User: What surface does this 74-residue minibinder cover on its target, a carboxymuconolactone decarboxylase-like domain-containing protein from Actinomycetes?

Target: MSRLTTPASEDITAEAESALGTVGRQFGFVPNMFAMLASNPAVLDVVMSLQGSLGRVLDAKTRHTIALAVSEANGCDYCLAVHSYVSAELGGMSSDDIDLARSGSSIDPKRAAVARFAQRVVETRGKVGDSDLAAVRGAGYADSQILAIVTVAVQTLLTNYINNVNQTVIDIPAAGTAA

Starting binder: GDDDFSPDFYRRIRRYAFLFFFFFYGDGDDDDEFEEQLQNFINFAKKRLTDDEFDEFMRLLNEFLADYYAALAQ

Folding the sequences together gives this model.
């Protein structure tokens, strides 16, 4: 059972609707995390703005891999459900690649280095070792891309923490299940 | 597909569409990556929905896309 207030639909403010933007105008506050976030338009705006800003800093499969790796390391069941669905059903990642991403690896060697590095960032609270940095550089990531990896990892951690504090009820079925 | 689609059907479809558009809308600009992800979403729905349900899913999807392109033109 969730632990933070989810506003009734009649209590949702114009500010929250504005923060959700075009997605909110068409679909409303339907996933449980976003229904809960409606109670704080500034926090909702942060979540929406991060996605808008970070949507192109790395290719989609790399962003999915980071999200899965970080969500596993931080133990966010809600976020694992969401990112597994998105990666499998929308992003074209195989179940094997998703399982590897959660364990800090990938079927692709370059993405494997990113998954491991993202988990190291979370585990060490950013105090990664020289060998961690060397591994991700050795996989071919420029320093500007390493900044992007850290930022996407922290974007994921933000929603991990919110959902873990709320104990957000999972409203996304396991990947591959009937709708 | 009858006119008797349940409120639970609409909530489920809206949730999946929300997640598609939140994560992928605008990803990759006009390139092949967005078109592939959109086709994956359509295929997801087609595999899981009856013909009438799929027709309603496509109506909802097309409404959102039309609203998005109208908003971009401003």
């Amino acid at each position: 059972m969730s632990r933070l207030t989810t506003p009734a639909s009649e209590d949702i403010t114009a500010e929250a609707e504005s923060a959700l933007g075009t997605v909110g105008r068409q679909f409303g506050f339907v996933p449980n995390m976003f229904a809960m976030l409606a109670s704080n338009p500034a926090v909702l705006d942060v979540v929406m703005s991060l996605q808008g800003s970070l949507g192109r800093v790395l290719d989609a499969k790399t962003r999915h891999t980071i999200a899965l790796a970080v969500s596993e390391a931080n133990g966010c069941d809600y976020c694992l459900a969401v990112h597994s669905y998105v990666s499998a059903e929308l992003g074209g990642m195989s179940s094997d690649d998703i399982d590897l991403a959660r364990s800090g690896s990938s079927i692709d060697p370059k993405r494997a280095a990113v998954a491991r590095f993202a988990q190291r960032v979370v585990e060490t609270r950013g105090k990664v070792g020289d060998s961690d940095l060397a591994a991700v550089r050795g996989a071919g990531y420029a320093d500007s891309q390493i900044l992007a990896i850290v930022t996407v990892a922290v974007q994921t951690l933000l929603t991990n923490y919110i959902n873990n504090v709320n104990q957000t009820v999972i409203d996304i079925p396991a990947a591959g299940t009937a709708a | 597909g009858d006119d008797d689609f349940s409120p639970d059907f609409y909530r489920r479809i809206r949730r999946y569409a929300f997640l598609f558009f939140f994560f992928f809308y605008g990803d990759g600009d006009d390139d092949d990556e967005f078109e592939e992800q959109l086709q994956n979403f359509i295929n997801f729905a087609k595999k899981r929905l009856t013909d009438d349900e799929f027709d309603e899913f496509m109506r909802l999807l097309n409404e959102f896309l039309a609203d998005y392109y109208a908003a971009l033109a401003q």

Expert: It covers a largely hydrophobic stretch of helices and loops with charged edges. Binder helix 1 lies across target F27, P31, F34, M48 and V82 to L90, with helices 2 and 3 alongside. The structures and binding effects here are computed, so treat them as plausible estimates rather than measurements.

User: What does R15Y/F23N do to the binder?

Expert: It is predicted to bind far worse, so the start remains the current lead. In helix 1, R15 hydrogen-bonds to the target's D171 backbone, and F23 rests against target V82, H83 and V86. The mutant cannot be placed reliably, perhaps because small, polar asparagine leaves that patch uncovered.

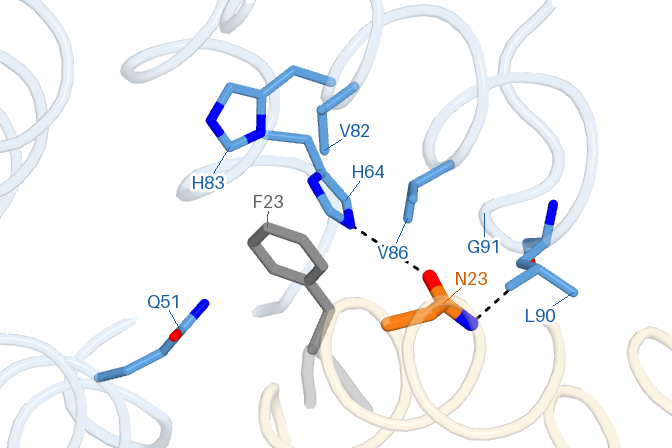
F23N near target V82, H83 and V86, with the old side chain gray, the new orange and target residues blue. The close-ups each come from a single predicted structure, whose polar contacts are dashed; the description keeps to bonds found in a majority of the models.

User: And R14S/F22Y/F24Y?

Expert: These helix 1 edits are expected to help, and they carry forward. S14 keeps target F27 and adds F29, while Y22 still meets target F34, M48 and Q51. Y24 retains its ring contacts and gains a hydrogen bond to target H64. That bond may contribute, though no edit is isolated.

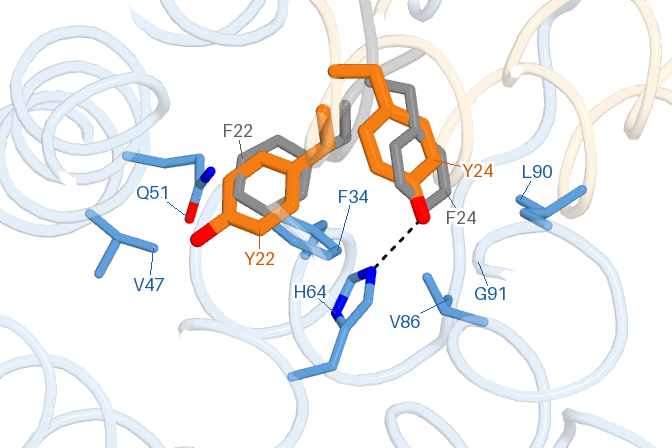
F24Y and F22Y among target F34, Q51, H64 and V86.

User: What about F41D/F64V?

Expert: Much weaker binding is predicted, with no dependable placement. In the current lead, F41 of helix 2 touches target L90, and F64 of helix 3 covers target T22 and V23. A charge at one site and a shorter side chain at the other probably sacrifice hydrophobic packing.

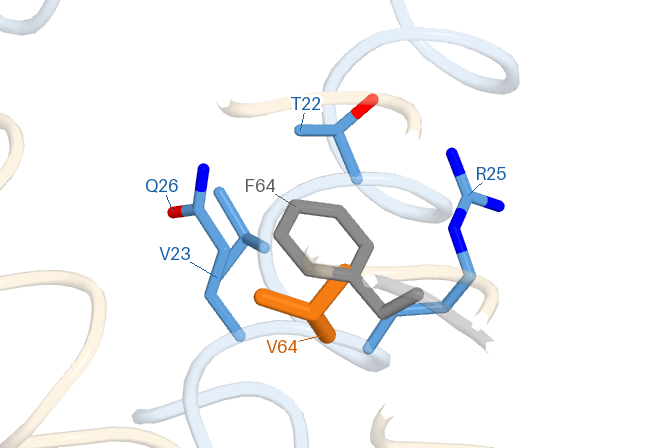
F64V beside target T22 and V23.

User: How does R15I/Y16F/F41I fare?

Expert: It is predicted to be very damaging. I15 loses arginine's salt bridge to target D171, F16 trades target P173 for L90, and I41 only grazes L90. Binder N40 also loses its hydrogen bond to that leucine's backbone, and binder D31 its salt bridge to target R56. The blame cannot be assigned to one edit.

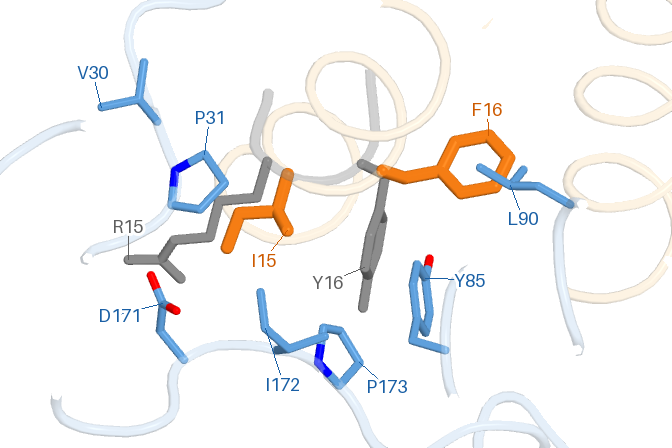
R15I and Y16F near target P31, Y85, D171 and P173.

User: What happens with S14I/F18N?

Expert: This pair is expected to hurt badly, and its binding geometry is uncertain. F18 in helix 1 ordinarily nestles among target L20, V23, V30, P31, F34 and M48. Asparagine would probably fill that greasy pocket poorly and find few hydrogen-bond partners.

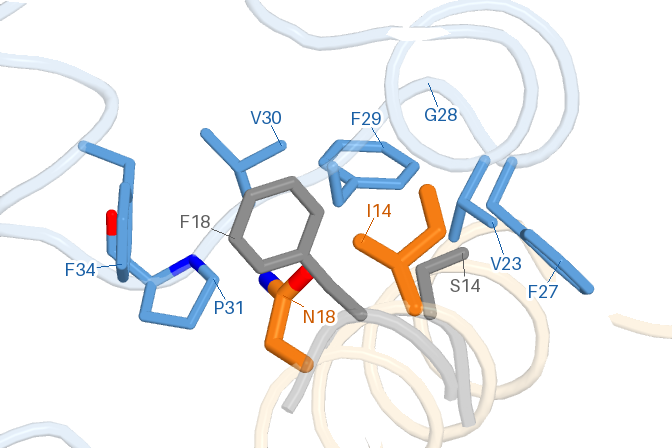
F18N and S14I, overlaid on the earlier pose, near target F27, P31 and F34.

User: And A17G/E33Q?

Expert: The mutant is predicted to bind far more weakly, without a clear pose. Binder A17 touches target F27, and E33 in helix 2 hydrogen-bonds to the target's A60 backbone. Glycine may loosen helix 1, while glutamine removes a negative charge near target arginines.

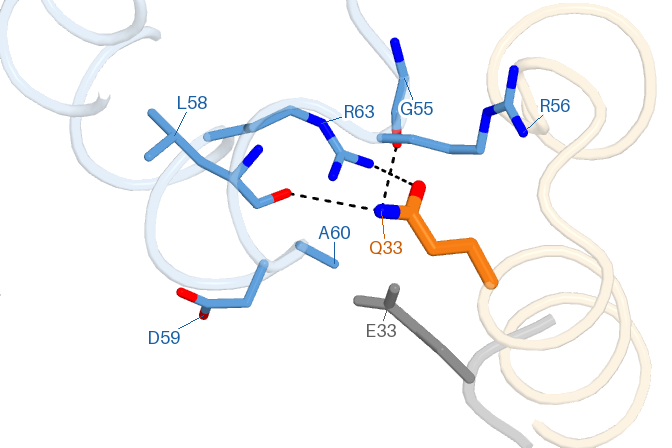
E33Q near target R56, A60 and R63.

User: What does R11K/F44D give?

Expert: Far worse predicted binding, and no trustworthy arrangement. R11 in helix 1 leans on target F29, and F44 in helix 2 on target Y85 and E89. Lysine is a conservative swap, but aspartate removes a ring and could repel E89.

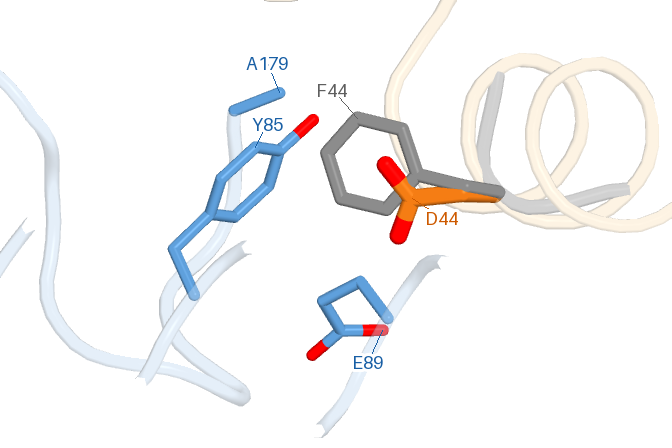
F44D, overlaid on the earlier pose, beside target Y85 and E89.

User: How about Y22W/L60Y?

Expert: It is expected to hurt greatly. Binder Y22 fits against target F34, M48 and Q51, and L60 in helix 3 meets target F27. Both replacements are bulkier, so crowding is plausible, but the modelled complex is too uncertain to show it.

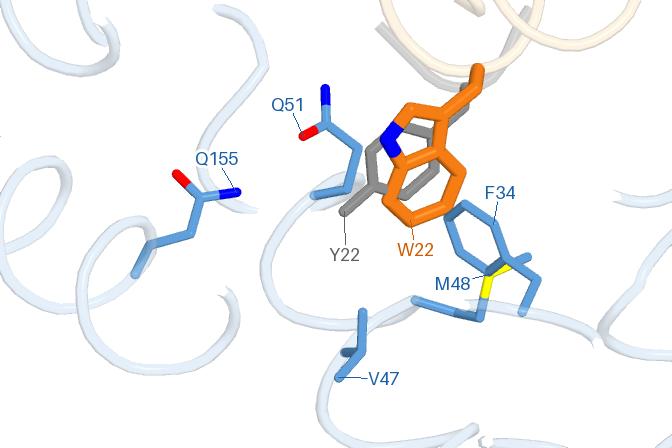
Y22W among target F34, M48 and Q51.

User: And F18Y/F23Y?

Expert: This mutant is predicted to bind much worse, with no settled pose. Each edit adds only a hydroxyl, but both rings occupy largely nonpolar sites. Burying a hydroxyl without a partner could be costly at either.

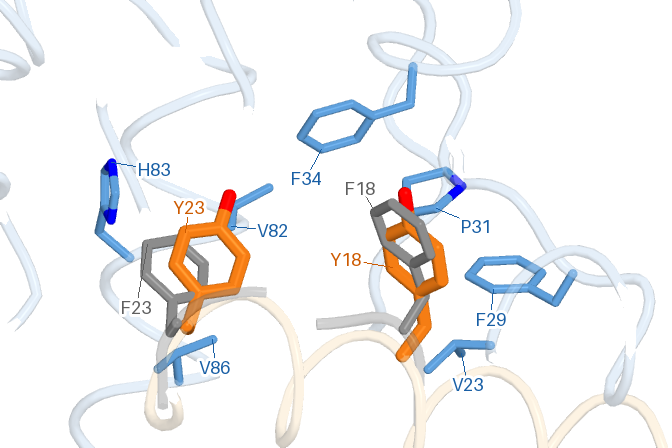
F18Y and F23Y near target P31, F34, H83 and V86.

User: What about Y22S/F23L?

Expert: The pair is predicted to be severely damaging, and new contacts cannot be assigned. The current lead's neighbouring rings span the target from F34 and M48 to H83 and V86. Smaller side chains likely leave gaps there.

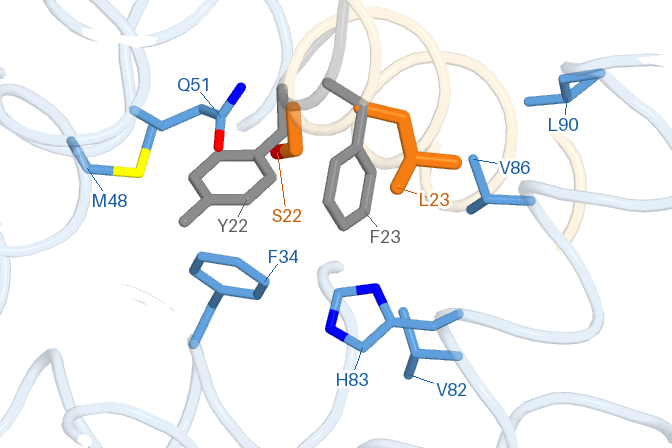
F23L and Y22S, overlaid on the earlier pose, near target F34, M48 and V86.

User: How does R15I/F64L fare?

Expert: It is predicted to bind more tightly and becomes the current lead. I15 keeps target P31 but gives up the D171 salt bridge. L64 holds target T22 and V23 and adds Q26 and F27. That bridge therefore looks dispensable, suggesting that the earlier R15I mutant suffers from Y16F, F41I or the combination.

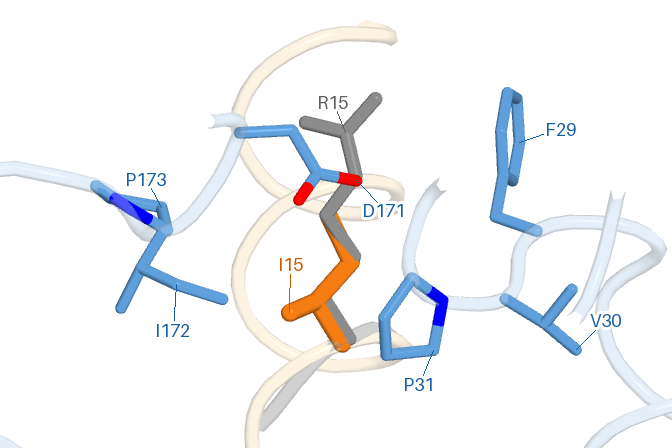
R15I beside target P31 and D171.

User: What happens with R11W/S14D?

Expert: Binding is predicted to be far weaker, and the binder's position is unresolved. Both original residues touch target F29, and S14 now hydrogen-bonds to its backbone. Tryptophan may crowd this loop, while aspartate puts a charge beside aromatic rings.

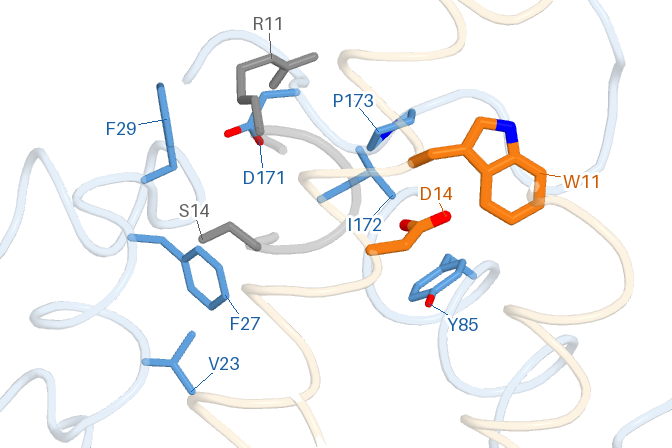
S14D and R11W, overlaid on the earlier pose, near target F27 and F29.

User: And F23R/Y25D?

Expert: These edits are expected to hurt sharply, leaving no credible pose. Y25, in a binder loop, only brushes target R56, whereas F23 covers target V82, H83 and V86. Burying arginine's charge there is a likely problem.

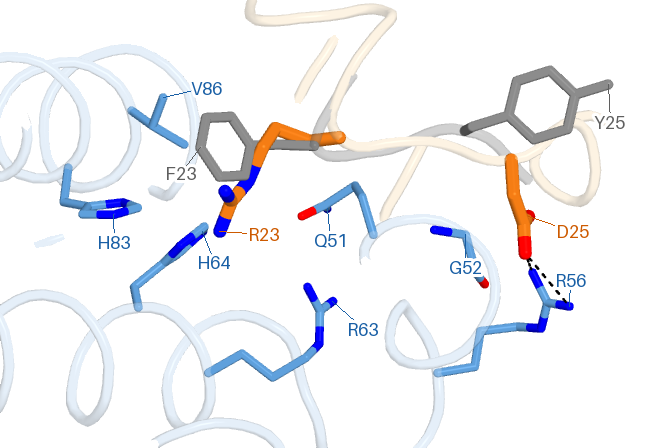
F23R and Y25D near target R56, H83 and V86.

User: What does A17I/R48L do?

Expert: It is predicted to be advantageous, and both edits stay. Like alanine, I17 scarcely reaches target V23. In helix 2, L48 loses arginine's salt bridge to target E89 and makes no lasting contact instead. The contacts do not explain the gain.

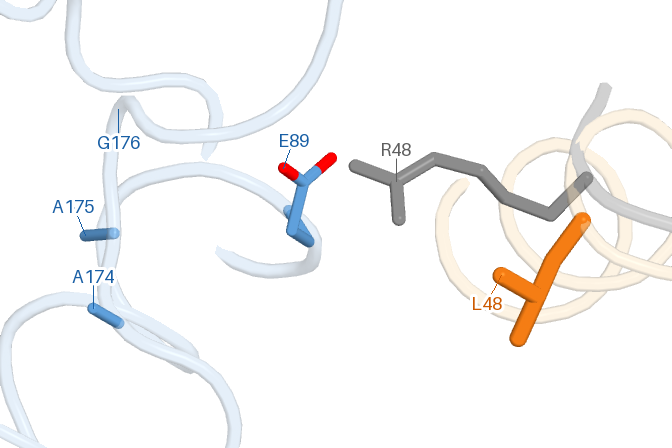
R48L near target E89.

User: How about Q37A/D67E?

Expert: This mutant is predicted to bind better and becomes the current lead. A37 in helix 2 keeps only a faint contact with target L90, and E67 in helix 3 skims target T22, as aspartate does. Binder Y24 exchanges target V86 for A60, but no clear cause emerges.

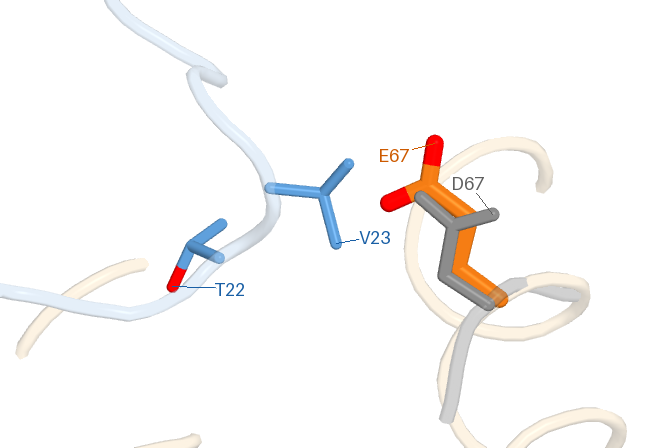
D67E beside target T22 and V23.

User: And E35D/K47R?

Expert: These helix 2 edits are predicted to be tolerated, with essentially no change, so the current lead stands. Binder position 35 has no stable target contact either way. R47 gains a salt bridge to target E89, which may be worth little if exposed to water.

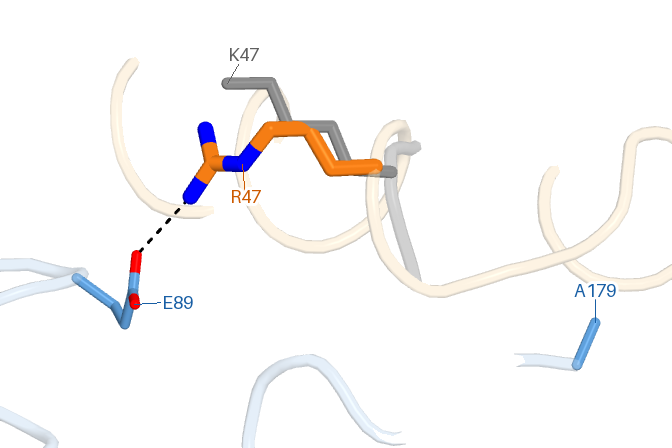
K47R near target E89 and A179.

User: Which design comes out best overall?

Expert: The one carrying R14S/R15I/A17I/F22Y/F24Y/Q37A/R48L/F64L/D67E. It is predicted to bind far better than the start, with a confidently modelled interface.

Final binder: GDDDFSPDFYRRISIYIFLFFYFYYGDGDDDDEFEEALQNFINFAKKLLTDDEFDEFMRLLNELLAEYYAALAQ

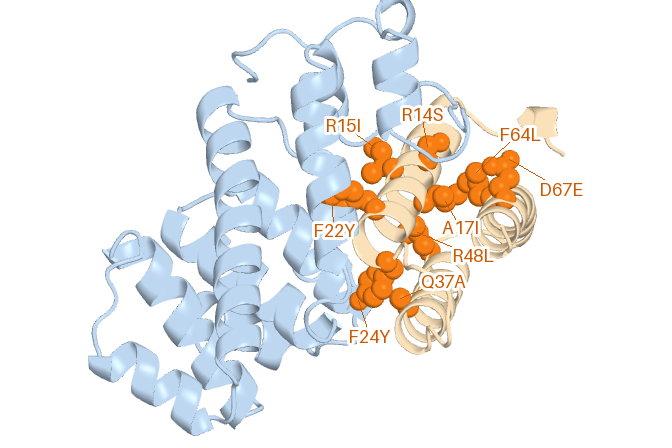
The final complex, with the target pale blue, the binder pale orange and side chains that differ from the start as orange spheres.

User: What does this target want from a binder?

Expert: The predictions favor an aromatic face on helix 1, although grouped edits make each position's preference an inference. Phenylalanine suits binder position 18, against target P31, F34 and M48, and position 23, against target V82, H83 and V86. Tyrosine suits positions 22 and 24, where target Q51 and H64 offer polar neighbours. Nearby, a small serine at 14 and a hydrophobic isoleucine at 15 fit the target loop around F29 and P31.

On helix 2, the predictions favor keeping F41 and F44 over the target's Y85 to L90 stretch, N40 for its backbone hydrogen bond, and acidic E33 beside target R56 and R63. On helix 3, leucines at 60 and 64 meet target F27 and T22.

They disfavor shrinking the central rings, enlarging Y22, adding polarity at binder positions 18 and 23, or placing aspartate at 14, 41 or 44. Salt bridges to target D171 and E89 appear optional, while well-fitted hydrophobic coverage seems to matter most.